The target was the acyl carrier protein of Azohydromonas lata.

Target sequence: MSSAGMQSCGHNEDGVEAGVEEIFREVLMAPALTLEPQMVTGDHERWDSMANVEILLACEARWGIEFRFAEIDAIRSVGDLVRAIRMARSRR

Starting nanobody, numbered sequentially along its chain: QVQLQESGGGLVQAGGSLRLSCAASGRTIRNDIVGWFRQAPGKEREFVAAVDGIRGRKYNADSVKGRFTISRDNAKNTVSLQMNSLKPEDTAVYYCAAVKRRAYGRGGERYWGQGTQVTVSS

Backbone model:
């Protein structure tokens, strides 16, 4: 029996974190990569500025969203990216 | 295979303008993500601007927002960077880069040009 009738689902249940992990694995060519919210550019050897551009564009395509410039500037970590995706999805 | 060649660099006074071009050969880059990056002496390579070939969306780093404009000319298979209001801080080697969109079962392929020097004097 699920108690979910009283509470909204957690963030993991909207599929964003799993989808972002899939995108990172593909872009970084790292199929065993496990993301943590605090990870930043440089924490993986293939995670450079070009990879950042690829990741952002892949996220926009995956969820049909468009990040604002201010949102892009605020993204420092994986956690920031997940939050930015959720924010942009709520605006669609 | 794609080869990328930058051109248009040079010496310019602060406040001036330059237009960089990135010419691609070997295949079309019209569907690629194409970007400009720069590296100043003693610094890491940093993102400047990019354009998505599928959606046409343009991205600019904050440091160049309002001053630099990336554009794509598919007929010439080129991507350009118009650089206005140049500052000494813009001095760097500028690199063009392309990422081929993923095909079934393949990771993205990345290609870099050789770089072109931009020097902005005060």

No measurements stand behind the structures or binding outcomes described here; all are computed predictions.

The first variant, G105N/G107Y/G108N, replaced three glycines in the binder's CDR3, none of which had a steady contact with the target. After these mutations, the binder showed a predicted gain in affinity over the starting design. Y107 lay against target E26 and M29, N108 formed a hydrogen bond to target E54, and N105 found no lasting partner. The added contacts probably helped, although no single mutation could be credited. All three were carried forward.

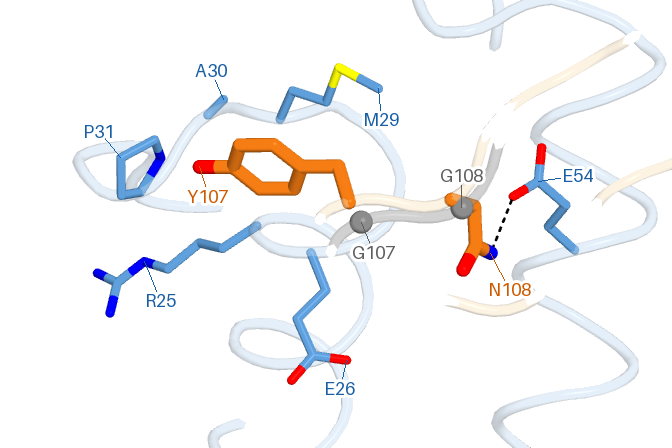
G107Y/G108N near target E26, M29 and E54, with old side chains in gray, new ones in orange and target residues in blue. Here and below, any dashes link polar atoms that lie close in one sampled model; the text follows the consensus of the predictions, so the two can differ.

I33L/R57G/A97S touched all three binder loops. I33 had rested on target E54 and L57, and A97 had grazed target M50. R57 had contacted target L57, E60 and E66, with a salt bridge to E60 and a hydrogen bond to the backbone of target F67. According to the prediction, the variant was far worse at holding the target than the best design so far. It could not be placed reliably. Losing the arginine's polar interactions was a plausible cause, though the other mutations may have contributed.

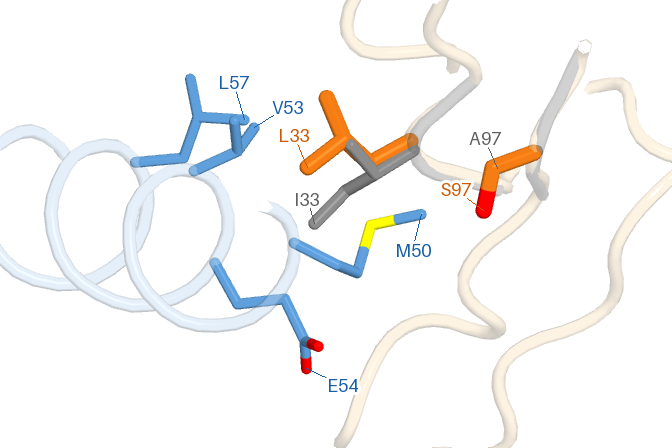
I33L/A97S, superimposed on the earlier design's pose, beside target M50, V53, E54 and L57.

K100E/R110D reversed two charges in CDR3. K100 had no steady partner, whereas R110 formed salt bridges with target D48 and E54, lay against target M50 and sat near the like charge of target R46. In the model, the pair sharply lowered affinity, and no dependable binding arrangement emerged. An aspartate at position 110 would probably be repelled by the carboxylates that had attracted arginine.

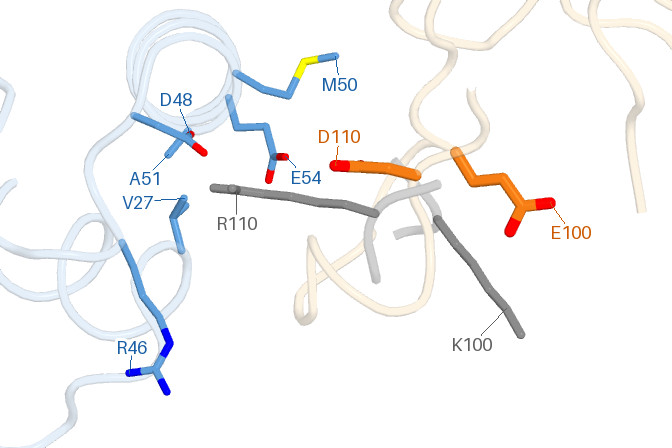
K100E/R110D with target R46, D48, M50 and E54.

In Y59F/A97K/Y107W, the residues replaced had touched target L56, L57 and I72 (Y59), M50 lightly (A97), and E26 and M29 (Y107). The variant was predicted to bind worse than the best design so far. Its position on the target was uncertain, so contacts could not explain the loss. A lysine beside nonpolar target M50, or a larger ring at binder position 107, may have fitted poorly.

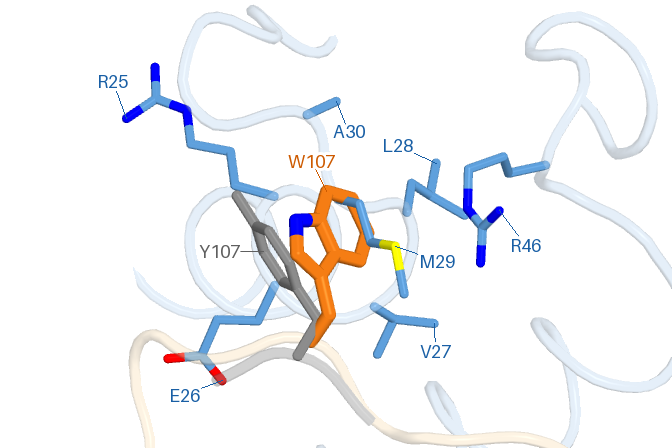
Y107W, overlaid on the earlier design's pose, near target E26, V27 and M29.

D52W changed a single CDR2 residue, an aspartate that had lain against target L57. Predicted affinity was greatly diminished versus the best design so far, and the complex was no longer well defined. Although a neighboring leucine might seem to invite a hydrophobic partner, tryptophan was probably too large for the space.

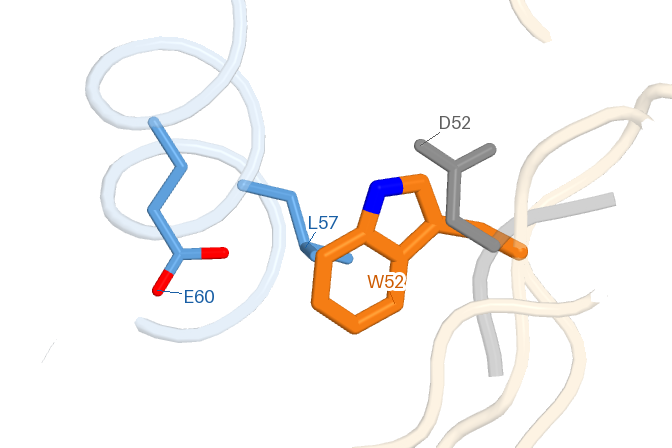
D52W, placed in the earlier design's pose, beside target L57 and E60.

Y59R/R110E replaced the tyrosine lying on target L56, L57 and I72 and the arginine paired with target D48 and E54. After these mutations, the binder showed a large computed loss in affinity relative to the best design so far. No trustworthy pose remained. Either change could have been responsible, since one brought a charge to a nonpolar patch and the other set an acid among acids.

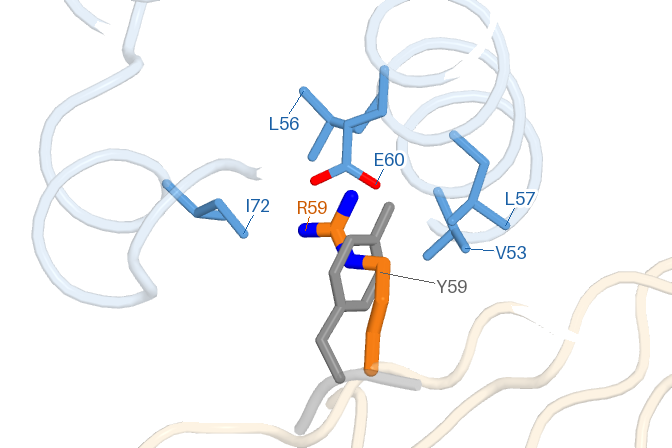
Y59R with target V53, L56, L57, E60 and I72.

Y107L/R110K exchanged the ring on target E26 and M29 for a branched side chain, and the arginine at target D48, E54 and M50 for another cation. According to the prediction, this made the binder much worse at holding the target. Its placement was unresolved. Lysine keeps the charge but lacks arginine's flat, multiply hydrogen-bonding guanidinium group, which may have mattered alongside the missing tyrosine.

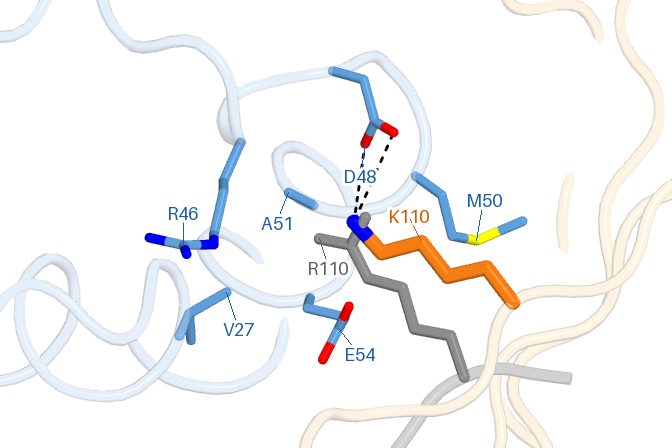
R110K beside target D48, M50, A51 and E54.

N108M/R110Y altered two binder residues that engaged target E54, N108 through a hydrogen bond and R110 through a salt bridge. The modelled effect was a steep fall in affinity, with no reliable complex. Neither replacement offered a positive charge, so target D48 and E54 were probably left poorly compensated.

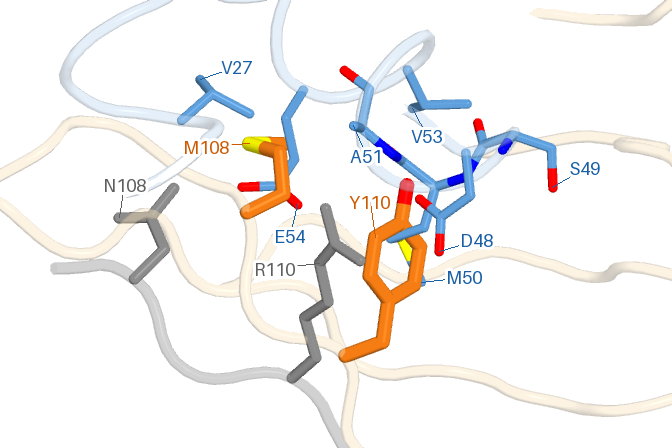
N108M/R110Y, superimposed on the earlier design's pose, with target D48, M50 and E54.

A50L/A97V/N108Y enlarged three binder side chains. A50 had brushed target V53, A97 had brushed target M50, and N108 had hydrogen-bonded to target E54. The variant was predicted to bind far worse than the best design so far and could not be positioned with confidence. A light contact need not mean spare room, and crowding or the loss of the asparagine's hydrogen bond could have accounted for the result.

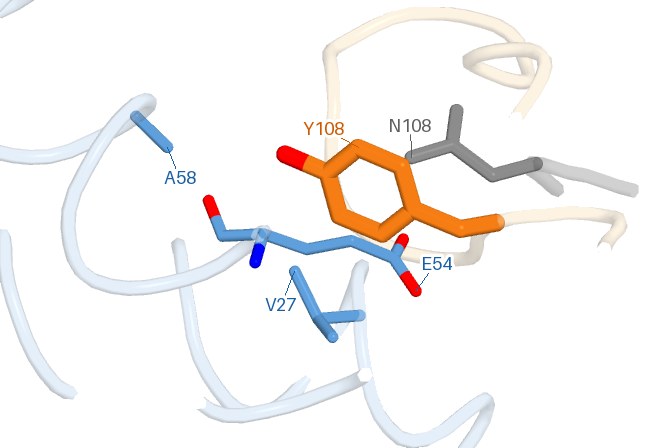
N108Y, overlaid on the earlier design's pose, near target V27, E54 and A58.

N31D/R106K changed one residue in CDR1 and one in CDR3, neither in steady contact with the target. Predicted affinity improved over the best design so far. D31 and K106 made no lasting contacts either, so the interface offered no direct explanation, though an effect on loop conformation was possible. Both mutations were kept.

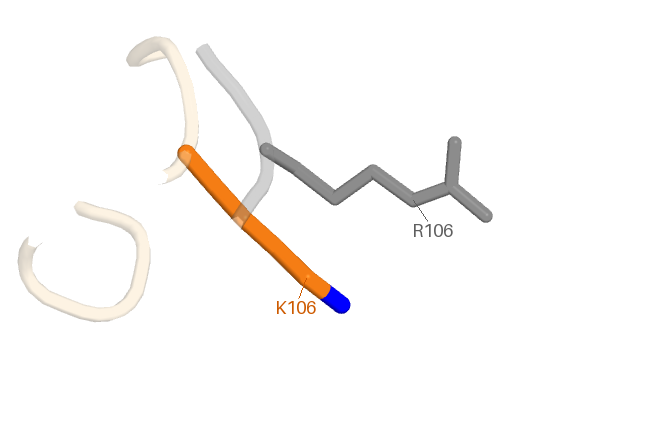
R106K, with no target residue near enough to be drawn.

R55Q/Y104V/Y107G replaced an arginine salt-bridged to target E60, a tyrosine that just reached target E26, and the tyrosine resting on target E26 and M29. After these mutations, the binder was expected to show a large loss in affinity relative to the best design so far. The model gave no dependable pose. Removing a charge pair together with aromatic surface may have weakened separate parts of the interface at once.

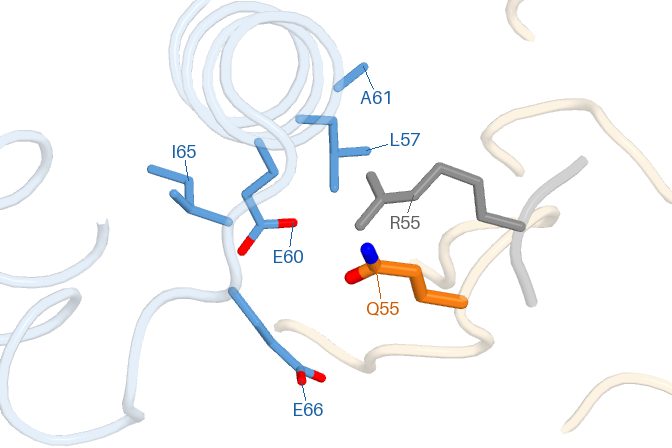
R55Q with target L57, E60, A61 and E66.

A97V/V99F/R110V changed three binder residues around target M50. A97 had touched it lightly, V99 had lain against it and target E54, and R110 had contacted it while bridging target D48 and E54. According to the prediction, the variant held the target far less well. No binding mode was clear. Extra hydrophobic bulk apparently could not replace the salt bridges, and it may also have crowded the methionine.

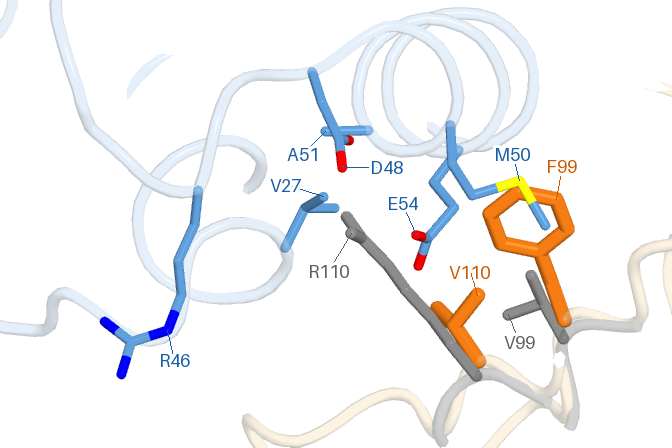
V99F/R110V, placed in the earlier design's pose, beside target D48, M50, A51 and E54.

Y104E/R110K replaced the tyrosine at the edge of target E26 and, again, the arginine at target D48, E54 and M50. The computed effect was to lower affinity greatly. K110 kept the salt bridge to target E54 but lost D48 and M50, while E104 had no steady partner. Elsewhere, binder I33 gained contact with target E54 and binder R57 a salt bridge to target E66, but binder Y59 lost target L56 and binder Y107 lost target E26. Lysine thus seemed to do only part of arginine's job, although the new glutamate near acidic target E26 may have shared the blame.

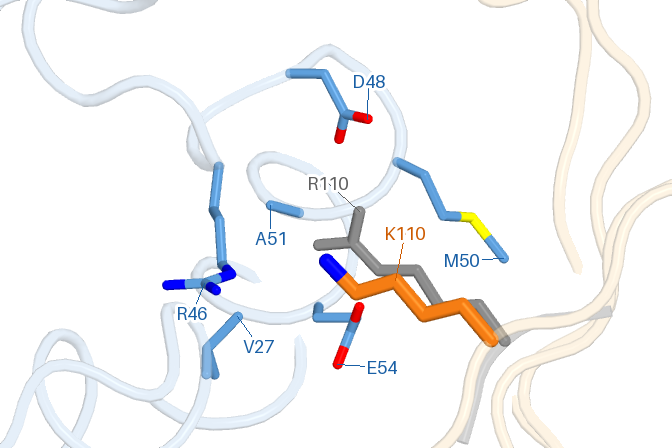
R110K with target R46, D48, M50 and E54.

Y59V shortened a CDR2 residue that had contacted target L56, L57, E60 and I72 and hydrogen-bonded to E60. This mutation was predicted to make the nanobody bind better than the best design so far. V59 touched only target I72. Binder D52 lost its contact with target L57, while binder R102 gained a salt bridge to target E26. The tyrosine's hydrogen bond was evidently dispensable, and a compact nonpolar side chain may have let the binder settle more favorably as a whole. Y59V was carried forward.

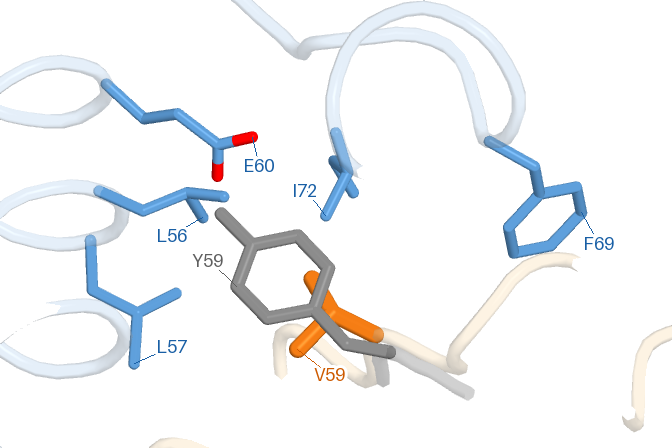
Y59V beside target L56, L57, E60, F69 and I72.

I33Y put an aromatic ring in place of the CDR1 isoleucine that rested on target L57. Modelled affinity was much diminished versus the best design so far, and the binder's placement became uncertain. As with D52W, the likely lesson was that the space beside target L57 could not take a large ring from this position.

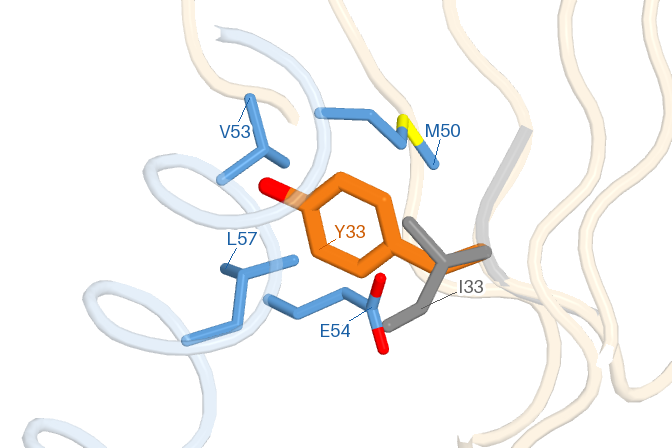
I33Y, superimposed on the earlier design's pose, near target M50, V53, E54 and L57.

R102Y/R110I removed two CDR3 arginines. R102 had paired with target E26, and R110 had paired with target D48 and E54 while touching target M50 and A51. After these mutations, the binder showed a large predicted loss in affinity, and no convincing complex was obtained. The probable cause was the withdrawal of positive charge from an acidic surface, though the two contributions could not be separated.

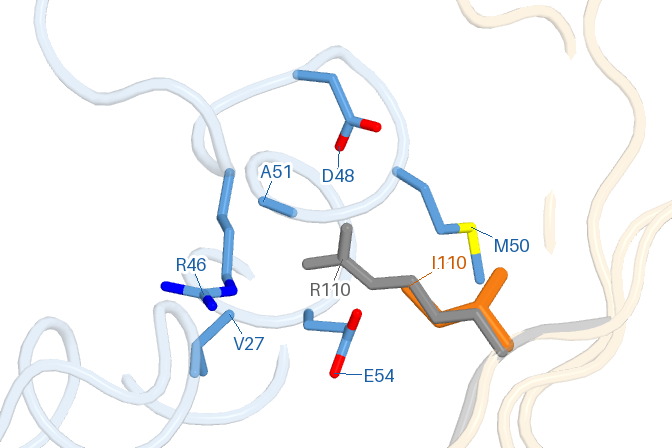
R110I, overlaid on the earlier design's pose, with target D48, M50, A51 and E54.

I33M/N108D changed the isoleucine on target L57 and the asparagine hydrogen-bonded to target E54. According to the prediction, the pair left the binder far worse at holding the target. Its pose was poorly determined. Aspartate lacks asparagine's donor group and would be expected to repel the glutamate, while flexible methionine may have fitted less snugly than isoleucine.

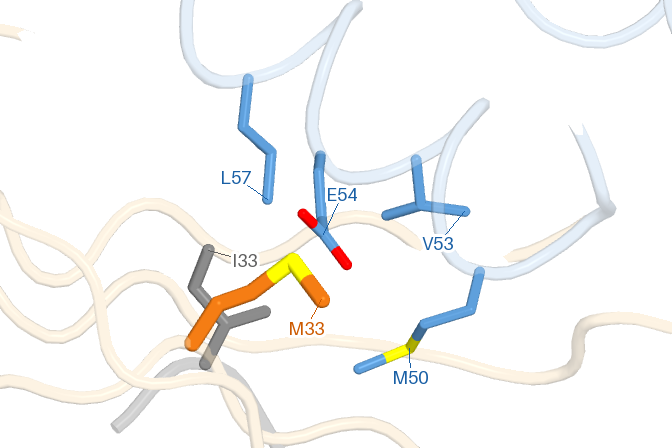
I33M beside target M50, V53, E54 and L57.

R102E/Y107G replaced the arginine salt-bridged to target E26 and the tyrosine lying on target E26 and M29. In the model, this lowered affinity relative to the best design so far. E102 had no steady contact, G107 only skimmed target E26 and M29, and binder R55 gained a contact with target A61. The binder still had a defined pose, which suggested that the region around target E26 added grip without being essential for placement.

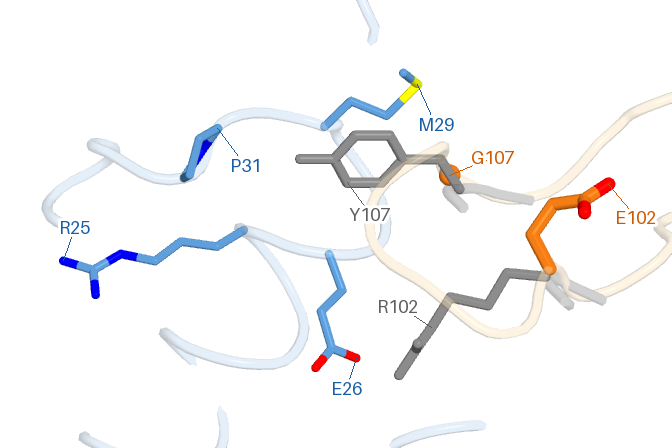
R102E/Y107G with target R25, E26, M29 and P31.

The best design overall combined N31D/Y59V/G105N/R106K/G107Y/G108N. It was predicted to bind far better than the starting nanobody, and its interface was modelled with moderate confidence.

Final sequence: QVQLQESGGGLVQAGGSLRLSCAASGRTIRDDIVGWFRQAPGKEREFVAAVDGIRGRKVNADSVKGRFTISRDNAKNTVSLQMNSLKPEDTAVYYCAAVKRRAYNKYNERYWGQGTQVTVSS

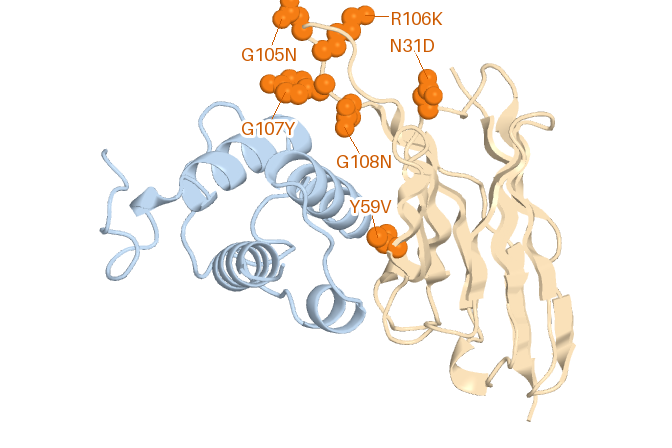
The whole final complex, with the target in pale blue, the binder in pale orange and side chains that differ from the start as orange spheres.

The predictions favored a binder that met this target's acidic residues with arginines and covered the nonpolar surface between them with closely fitting side chains. Binder R110 paired with target D48 and E54, and every variant that replaced it fared far worse, even with lysine, although each also carried another mutation. Binder R55 and R57 engaged target E60, R57 also reached target E66, and binder R102 paired with target E26. The favored CDR3 also offered a neutral hydrogen-bond donor, N108, to target E54 and a tyrosine, Y107, to target E26 and M29.

On the nonpolar surface, the predictions favored compact branched residues in the binder: I33 on target L57, V59 on target I72 and V99 on target M50. The framework supplied the aromatic cover, with binder F37, F47 and W112 around target M50 and V53, while binder N60, D62 and K65 met target F69. The clearest changes to avoid were large rings at binder positions 33 and 52. Combined mutations also argued against acids at binder positions 102, 108 and 110, glycine at 57 or 107, and added bulk at 50, 97 and 99.